# Engineering a nanobody against a response regulator receiver domain

The target is a response regulator receiver domain protein from Alphaproteobacteria.

Target sequence: MTAADPTCLRNKRILVVEDEMLIALAYEDMLTGLGCVPIGPAPSVERALLLLDDHVPDAAILDGNLNGQLSTPVAQRLCDGNIPFLLVTGYETMATADPVLRHARRVSKPVNPRRLLAEMVQAFCAC

Starting nanobody, numbered sequentially along the chain: QVQLQESGGGLVQAGGSLRLSCAGSGRDFSGYIFAWFRQAPGKEREFVSSINIRRGRIVYRDSVKGRFTIARDNAANAVYLQMNSLKPEDTAVYYCAAFDLLDFGEYWGQGTQVTVSS

This is the structural model for those sequences.
């Protein structure tokens, strides 16, 4: 088994929190192609929290900034539920982020799809 | 370099039909998602429909399911949006967008006006 084998992602329910619709569509397409079950996309903190009221995802891909709002409340809710997540962010968000965002496993913008997959395998498939 | 050109907009009576076209140029689009968005005056741009060019996976906004059909013509580097049973609330500028799945680059057309009279 290779270190980057994506078969471990199959059937994982993955919440997508992303305010840019084309990026969210690309995430859903990638997740579906991997055999994952996308939840969302949620374009805002409020919508993401509503989805978390109704679902318990196995993992999440979380943008650090949603229409100018930091995604701290969503990240905190995920941490409280022991749900692993990847934070997609630019460097400026790191300097101002709350501790839950600063300590999160992150993928820097601009997003490279091959790098994103590798980070998902490492973060979501660890036992 | 990547260019998208919409056509097929116009004025139509409620209950009527229009077919929008989006022609892409400058590149092979087999690794792309094409999408239609719309924006009514004073409203935020909203998603309408998308198609993954290689895989054929289609998504619709709930409010257009059963009335709108997206299709691709890979030989023409084009996607189409067949809009049936049009309602006044479908009135908007319709934008074609393309999203590169290899590098997440996005490209937008200039938009085409659709007006549905009651």
């Amino acid at each position: 088994m290779t270190a980057a084998d994506p078969t471990c992602l199959r059937n994982k329910r993955i919440l997508v929190v992303e305010d840019e619709m084309l990026i969210a569509l690309a995430y859903e397409d990638m997740l579906t192609g991997l055999g994952c079950v996308p939840i969302g996309p949620a374009p805002s903190v409020e919508r993401a929290l509503l989805l978390l009221d109704d679902h318990v995802p196995d993992a999440a891909i979380l943008d650090g900034n949603l229409n100018g709002q930091l995604s701290t409340p969503v990240a905190q809710r995920l941490c409280d539920g022991n749900i692993p997540f990847l934070l997609v962010t630019g460097y400026e968000t790191m300097a101002t982020a709350d501790p839950v965002l600063r300590h999160a496993r992150r993928v820097s913008k601009p997003v490279n799809p091959r790098r994103l997959l590798a980070e998902m395998v490492q973060a979501f498939c660890a036992c | 370099q990547v260019q998208l050109q919409e056509s097929g907009g116009g004025l139509v009576q409620a209950g009527g039909s229009l077919r929008l076209s989006c022609a892409g140029s400058g590149r092979d689009f087999s690794g792309y998602i094409f999408a239609w968005f719309r924006q009514a005056p004073g409203k935020e741009r909203e998603f309408v429909s998308s198609i993954n060019i290689r895989r054929g996976r289609i998504v619709y906004r709930d409010s257009v399911k059963g009335r709108f059909t997206i299709a691709r013509d890979n030989a023409a580097n084009a996607v189409y949006l067949q809009m049936n049973s049009l309602k006044p609330e479908d009135t908007a500028v319709y934008y074609c967008a393309a999203f590169d799945l290899l590098d997440f680059g996005e490209y937008w057309g200039q938009g085409t006006q659709v007006t549905v009279s009651s």

All structures and effects on binding described here are computed predictions, not laboratory measurements.

## Step 1. Positions 52, 103 and 106

With p.Asn52Arg/p.Asp103Thr/p.Glu106Arg, predicted affinity increases over the starting design. In the binder's CDR3, Glu106 places a negative charge beside target Glu20; Arg106 turns that repulsion into a salt bridge and still packs against target Leu22. In CDR2, Arg52 forms a salt bridge with target Asp29, where asparagine offers a hydrogen bond. Binder Thr103 just grazes target Val111, whereas Asp103 has no stable partner.

Better charge complementarity is the likely explanation, although no single replacement can be credited. This variant becomes the reference, the best design so far, on which further replacements are made and judged.

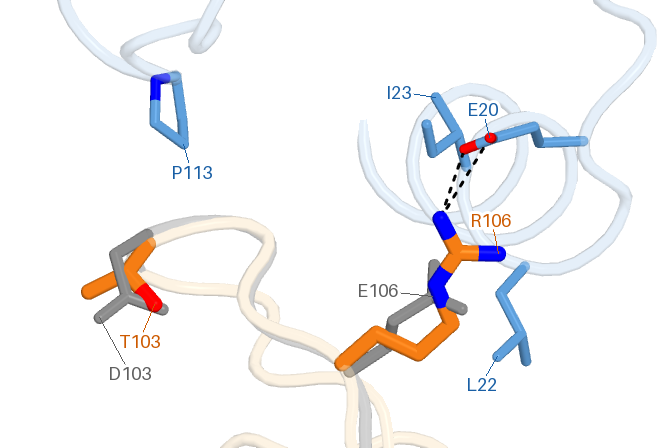
Close-up of p.Glu106Arg and p.Asp103Thr, with old side chains in gray, new ones in orange, and target Glu20, Leu22, Ile23 and Pro113 in blue. The close-ups each come from a single predicted structure, whose polar contacts are dashed; only those that persist from model to model count as bonds in the text.

## Step 2. Positions 52 and 99

The pair p.Arg52Thr/p.Phe99Tyr is predicted to be severely damaging. The variant cannot be placed reliably on the target, so any explanation rests on the old contacts. Threonine cannot keep the salt bridge to target Asp29, and tyrosine brings a hydroxyl to a CDR3 site lying against nonpolar target Leu22, Ile23 and Ala26. Either could be responsible, and neither is kept.

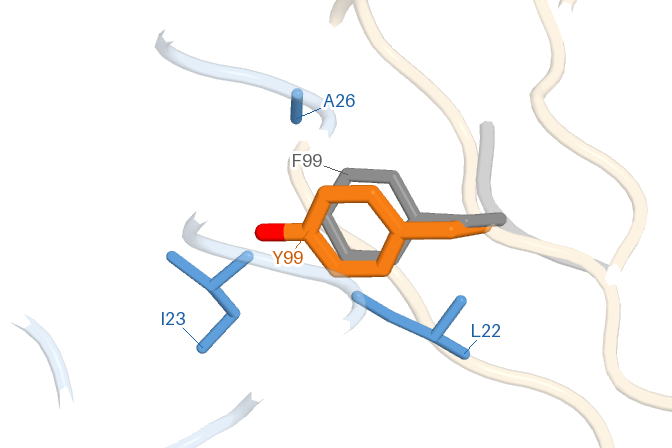
The replacement p.Phe99Tyr beside target Leu22, Ile23 and Ala26.

## Step 3. Positions 57 and 59

After p.Arg57Ala/p.Val59Ile, predicted affinity decreases sharply, and no dependable binding mode emerges. In the reference these CDR2 residues are peripheral: Arg57 only brushes target Glu28, as Val59 does target Leu25. Such faint contacts do not explain so large a loss. The reference stands.

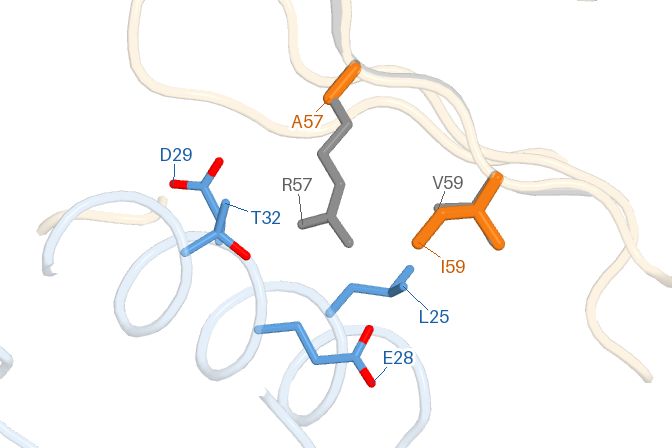
The p.Arg57Ala/p.Val59Ile variant laid onto the reference pose, with target Leu25, Glu28, Asp29 and Thr32.

## Step 4. Positions 57, 99 and 101

Combining p.Arg57Ser/p.Phe99Asn/p.Leu101Trp is predicted to be highly damaging, and the variant is dropped. Its orientation on the target is uncertain. Asparagine puts a polar amide where phenylalanine covers target Leu22, Ile23 and Ala26, and burying an amide without hydrogen-bond partners is usually costly. The lost charge at binder position 57, or tryptophan's bulk where Leu101 meets target Ala26, may also contribute.

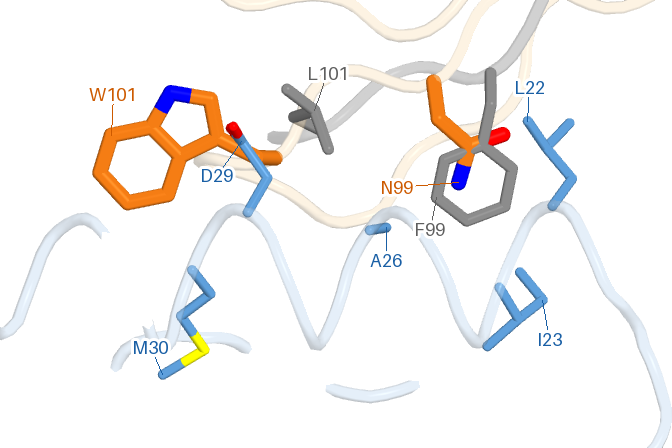
View of p.Phe99Asn and p.Leu101Trp with target Leu22, Ile23, Ala26, Asp29 and Met30.

## Step 5. Position 50

The single replacement p.Ser50Ile causes a large decrease in predicted affinity. Ser50, in CDR2, lightly touches target Leu25, while the isoleucine variant yields no trustworthy complex. A light contact need not mean spare room: a larger, β-branched side chain may crowd the target helix. Serine stays.

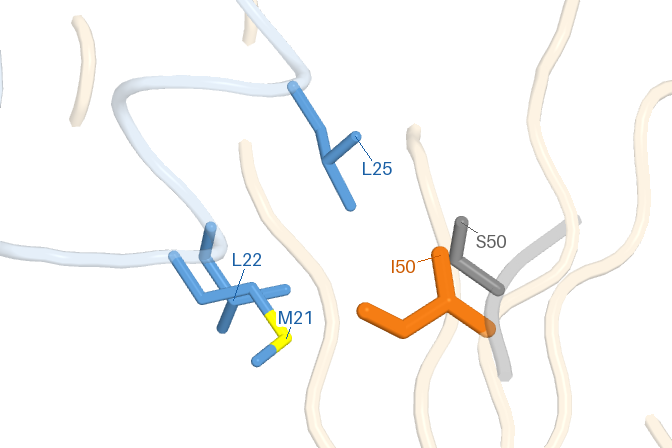
The replacement p.Ser50Ile near target Met21, Leu22 and Leu25.

## Step 6. Position 99

On its own, p.Phe99Ile is predicted to be strongly advantageous. Isoleucine meets the same target residues as phenylalanine: Leu22, Ile23 and Ala26. The differences appear elsewhere. Binder Ile33 now packs against target Asp29, binder Ser50 settles onto target Leu25, and binder Arg57 gains a salt bridge to Asp29, although binder Phe47 loses target Met21.

A plausible reading is that a smaller, still hydrophobic side chain lets the helix sit closer to CDR1 and CDR2. This variant is the new reference.

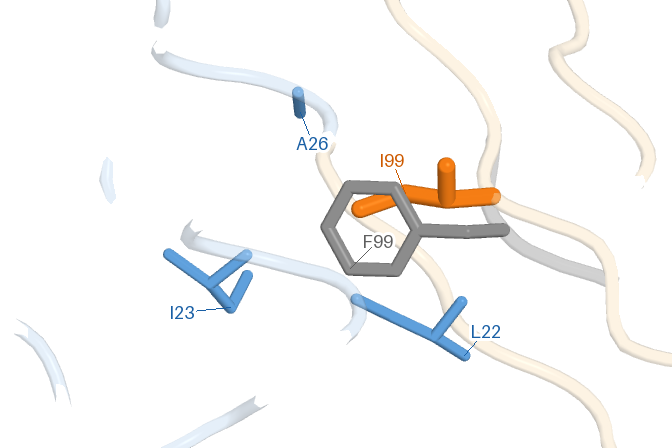
The replacement p.Phe99Ile with target Leu22, Ile23 and Ala26.

## Step 7. Positions 101 and 106

With p.Leu101Tyr/p.Arg106Tyr, predicted affinity decreases. Binder Tyr106 keeps the packing against target Leu22 and Ile23, but offers target Glu20 a neutral hydrogen bond and packing in place of a salt bridge. Binder position 101 moves from target Ala26 to Met30. Losing the charge pair is a reasonable suspect, though the two effects are not separated. Both replacements are discarded.

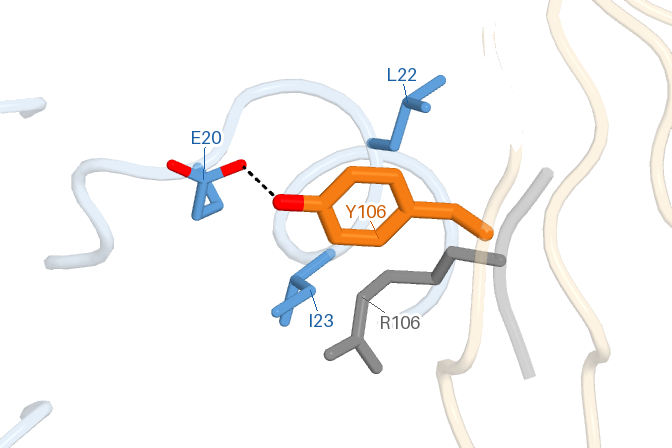
View of p.Arg106Tyr with target Glu20, Leu22 and Ile23.

## Step 8. Position 35

Introducing p.Ala35Trp in CDR1 is predicted to be very damaging. Alanine scarcely reaches target Leu25, whereas tryptophan lies against both Leu22 and Leu25. Binder Phe37 and Arg106 gain packing on target Leu25 and Glu20, respectively. However, binder Phe47 and Ser50 lose Leu25, and binder Arg57 leaves target Thr32. The indole ring appears to win its contacts by displacing those of its neighbors, and alanine is retained.

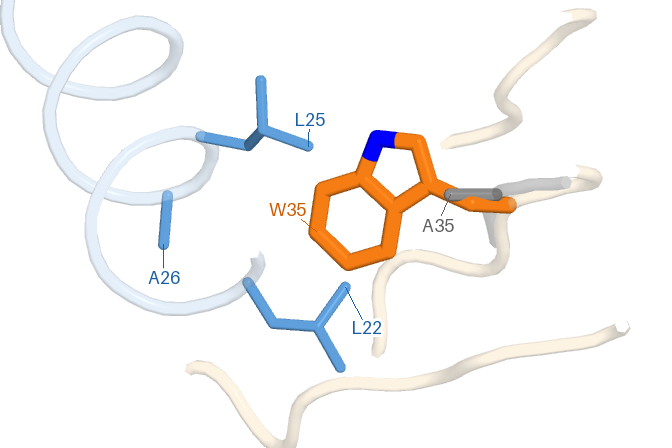
The replacement p.Ala35Trp beside target Leu22, Leu25 and Ala26.

## Step 9. Positions 50 and 107

For p.Ser50Thr/p.Tyr107Phe, predicted affinity decreases, so the reference is unchanged. Each position keeps its partner: binder residue 50 rests on target Leu25, and residue 107 skims target Leu22. Binder Arg106 gains packing against target Glu20, but binder Phe47 loses Leu25 and binder Arg57 loses target Thr32. Threonine's extra methyl group may disturb the fit around Leu25, in keeping with the isoleucine result in step 5.

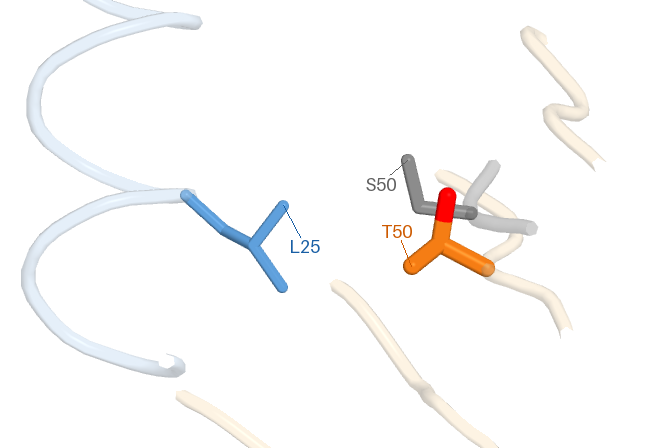
Close-up of p.Ser50Thr and target Leu25.

## Step 10. Position 102

The replacement p.Leu102Met is predicted to be tolerated, with no clear change in affinity. This CDR3 leucine makes only glancing contact with target Pro113, and methionine does little more in brushing Pro113 and Arg114. Exchanging similar side chains at the rim seems to matter little, and the reference keeps leucine.

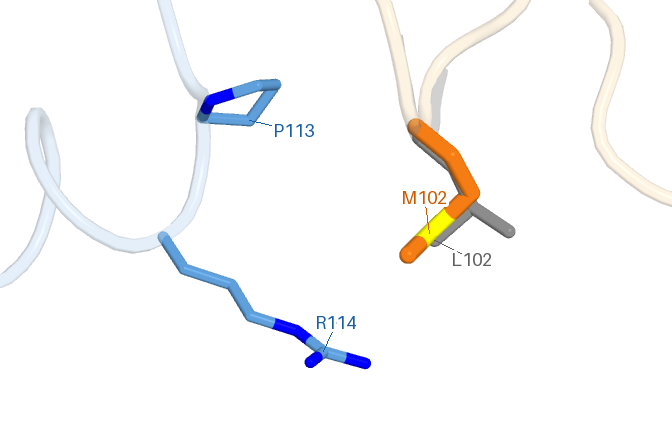
View of p.Leu102Met with target Pro113 and Arg114.

## Step 11. Positions 33, 101 and 104

Together, p.Ile33Val/p.Leu101Phe/p.Phe104Tyr are predicted to be damaging. In CDR1, Val33 preserves the contacts with target Leu25 and Asp29. Binder Phe101 spreads beyond target Ala26 to Tyr27, Met30, Val111, Pro113 and Leu116. Meanwhile, binder Tyr104 gives up target Ala26, Tyr27 and Pro113, keeping Ile23 and Val111 and adding Pro110. Binder Arg57 also loses target Thr32.

The two rings seem to compete for one hydrophobic patch, so broader contact at one position comes at the other's expense. None of these replacements is carried forward.

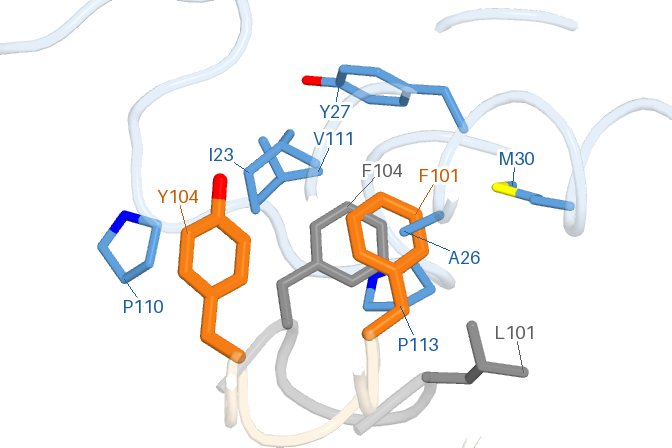
The replacements p.Leu101Phe and p.Phe104Tyr among target Ile23, Ala26, Tyr27, Met30, Pro110, Val111 and Pro113.

## Step 12. Position 104

With p.Phe104Met, predicted affinity is essentially unchanged. Methionine holds the contacts with target Ile23, Ala26 and Tyr27, but not those that phenylalanine makes with Val111 and Pro113. A flexible hydrophobic chain apparently serves about as well as a ring here. The reference retains Phe104.

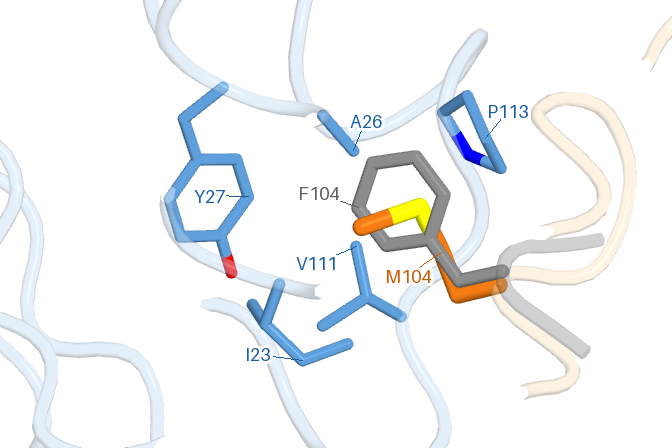
Close-up of p.Phe104Met with target Ile23, Ala26, Tyr27, Val111 and Pro113.

## Step 13. Position 97

At the base of CDR3, p.Ala97Met decreases predicted affinity steeply. Both side chains contact target Leu22. With methionine, binder Ile33 and Ala35 also meet Leu22, and binder Phe47 returns to target Met21. Yet the contacts gained in step 6 all disappear, including the salt bridge from binder Arg57 to target Asp29. The added bulk probably shifts the helix in its seat. Alanine remains.

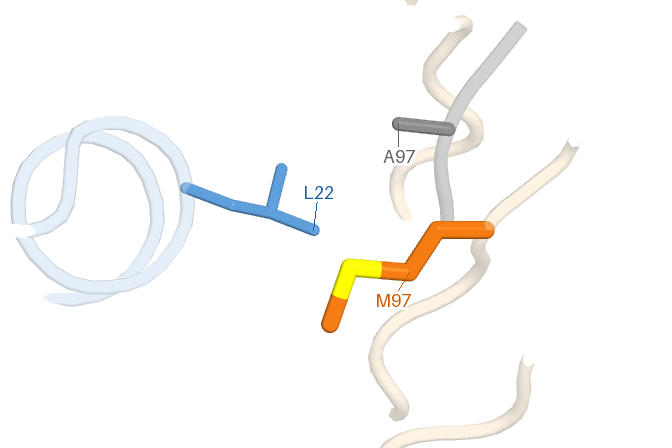
The replacement p.Ala97Met next to target Leu22.

## Step 14. Positions 33, 57 and 101

The combination p.Ile33Asp/p.Arg57Lys/p.Leu101Trp is predicted to be severely damaging and is set aside. No convincing complex is obtained. Binder Ile33 normally lies against target Leu25 and Asp29, so aspartate would remove hydrophobic surface and bring like charges together. Lysine may not reproduce arginine's bridge to Asp29, and tryptophan may crowd target Ala26. Their shares of the loss are unknown.

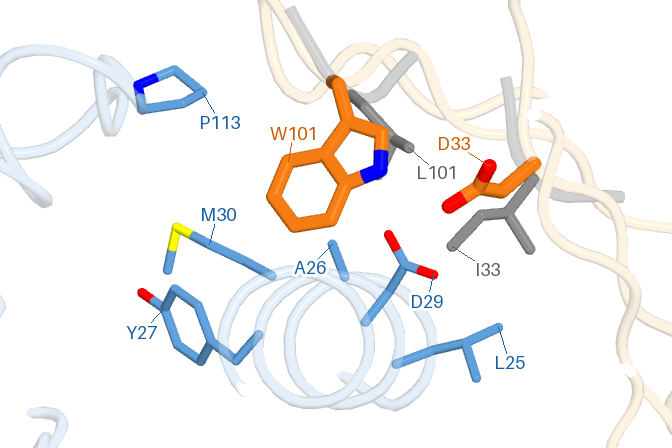
The replacements p.Ile33Asp and p.Leu101Trp laid onto the reference pose, with target Leu25, Ala26, Tyr27, Asp29, Met30 and Pro113.

## Step 15. Positions 33 and 103

Following p.Ile33Val/p.Thr103Ile, predicted affinity decreases. The shorter Val33 still meets target Leu25 but no longer reaches Asp29. Binder Ile103, like threonine, stays at the fringe of target Val111 and Pro113. The contacts point tentatively to position 33, although valine does reach Asp29 in step 11. The reference is kept.

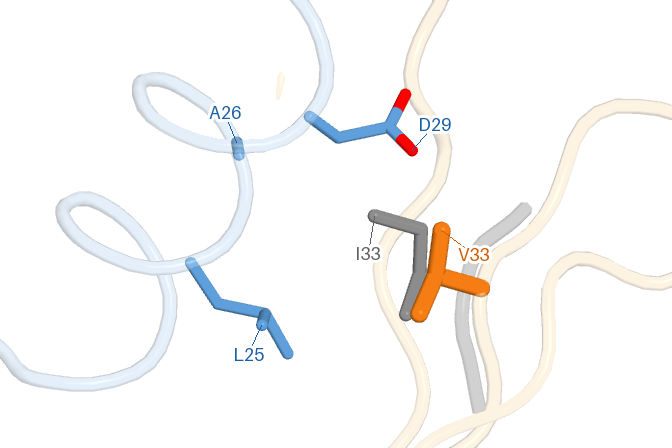
View of p.Ile33Val with target Leu25, Ala26 and Asp29.

## Step 16. Positions 52 and 104

The pair p.Arg52Tyr/p.Phe104Val brings a large decrease in predicted affinity, and the binding geometry is left unresolved. Tyrosine lacks the charge that pairs with target Asp29. Valine is probably too short to span the surface phenylalanine covers, from target Ile23, Ala26 and Tyr27 to Val111 and Pro113. Either loss may matter, and neither replacement is adopted.

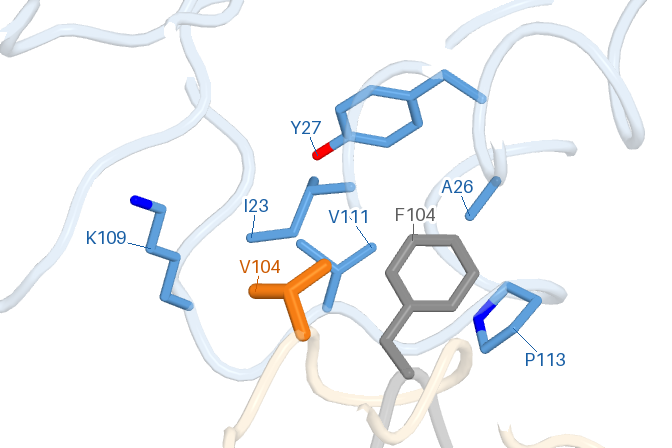
The replacement p.Phe104Val with target Ile23, Ala26, Tyr27, Lys109, Val111 and Pro113.

## Step 17. Position 107

Alone, p.Tyr107Phe is predicted to be tolerated, without a gain that would change the reference. Either ring has only marginal contact with target Leu22. Binder Arg57 loses target Thr32 at no evident cost. Since this replacement is neutral by itself, the decrease in step 9 probably stems from p.Ser50Thr.

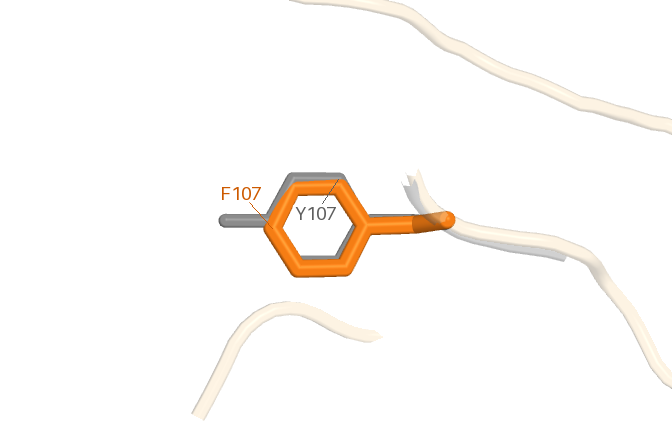
Close-up of p.Tyr107Phe, with no target residue near enough to be drawn.

## Step 18. Positions 55 and 104

With p.Arg55Thr/p.Phe104Tyr, predicted affinity increases, and both replacements enter the reference. Position 55, in CDR2, has no persistent target contact before or after. Binder Tyr104 covers the same target residues as phenylalanine: Ile23, Ala26, Tyr27, Val111 and Pro113. The contacts therefore do not explain the gain or assign it to either replacement. They do show tyrosine holding its place when binder position 101 is leucine, which supports the competition proposed in step 11.

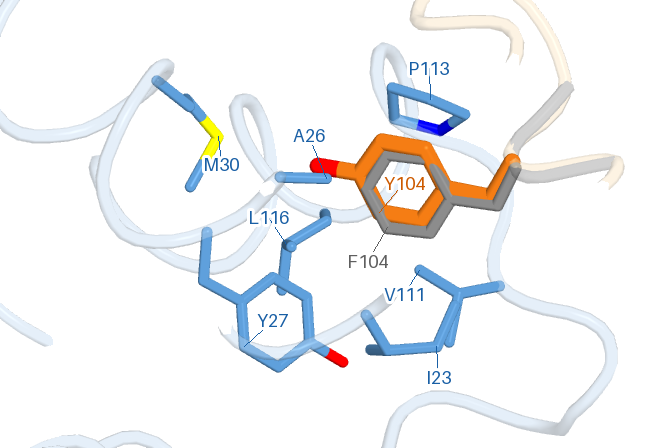
View of p.Phe104Tyr with target Ile23, Ala26, Tyr27, Met30, Val111, Pro113 and Leu116.

## The resulting design and the target's preferences

The best design overall comes from step 18 and carries p.Asn52Arg/p.Arg55Thr/p.Phe99Ile/p.Asp103Thr/p.Phe104Tyr/p.Glu106Arg. Its predicted affinity is far above that of the starting nanobody, and its interface is modelled with confidence.

Final sequence: QVQLQESGGGLVQAGGSLRLSCAGSGRDFSGYIFAWFRQAPGKEREFVSSIRIRTGRIVYRDSVKGRFTIARDNAANAVYLQMNSLKPEDTAVYYCAAIDLLTYGRYWGQGTQVTVSS

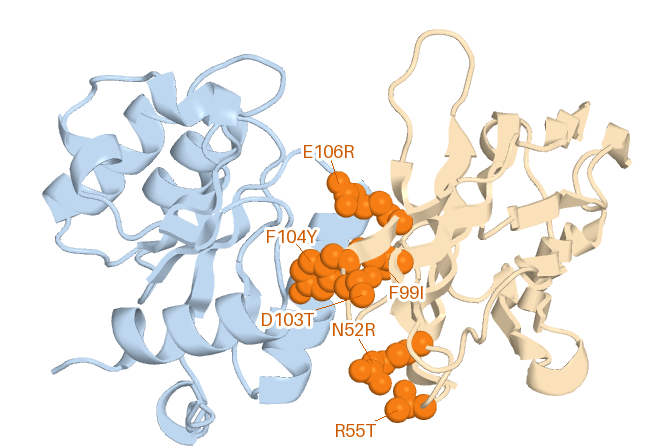
The whole final complex, with the target in pale blue, the binder in pale orange, and side chains that differ from the start as orange spheres.

The predictions favor a binder that cradles the nonpolar face of the target helix, formed by Met21, Leu22, Ile23, Leu25 and Ala26. Binder framework residues Phe37, Arg45, Phe47 and Trp108 share this task with Ile33, Ile99 and Leu101 in the loops. The clearest single preference is for isoleucine over phenylalanine at position 99. Position 104, which reaches toward target Tyr27, Val111 and Pro113, suits a sizeable, mostly hydrophobic side chain such as tyrosine, phenylalanine or methionine.

At either end of this surface, the predictions favor positive charge: binder Arg106 opposite target Glu20, and binder Arg52 and Arg57 opposite target Asp29. Every variant that gives up one of these arginines has lower predicted affinity, though each also carries other replacements.

The main thing to avoid is added bulk at binder Ala35, Ser50 and Ala97, where small residues appear to leave room for the helix. Combined replacements also argue, less directly, against polar groups at position 99, shorter or acidic side chains at 33, and aromatic rings at 101. On this target, a new contact is predicted to be a poor trade when it unseats the existing ones.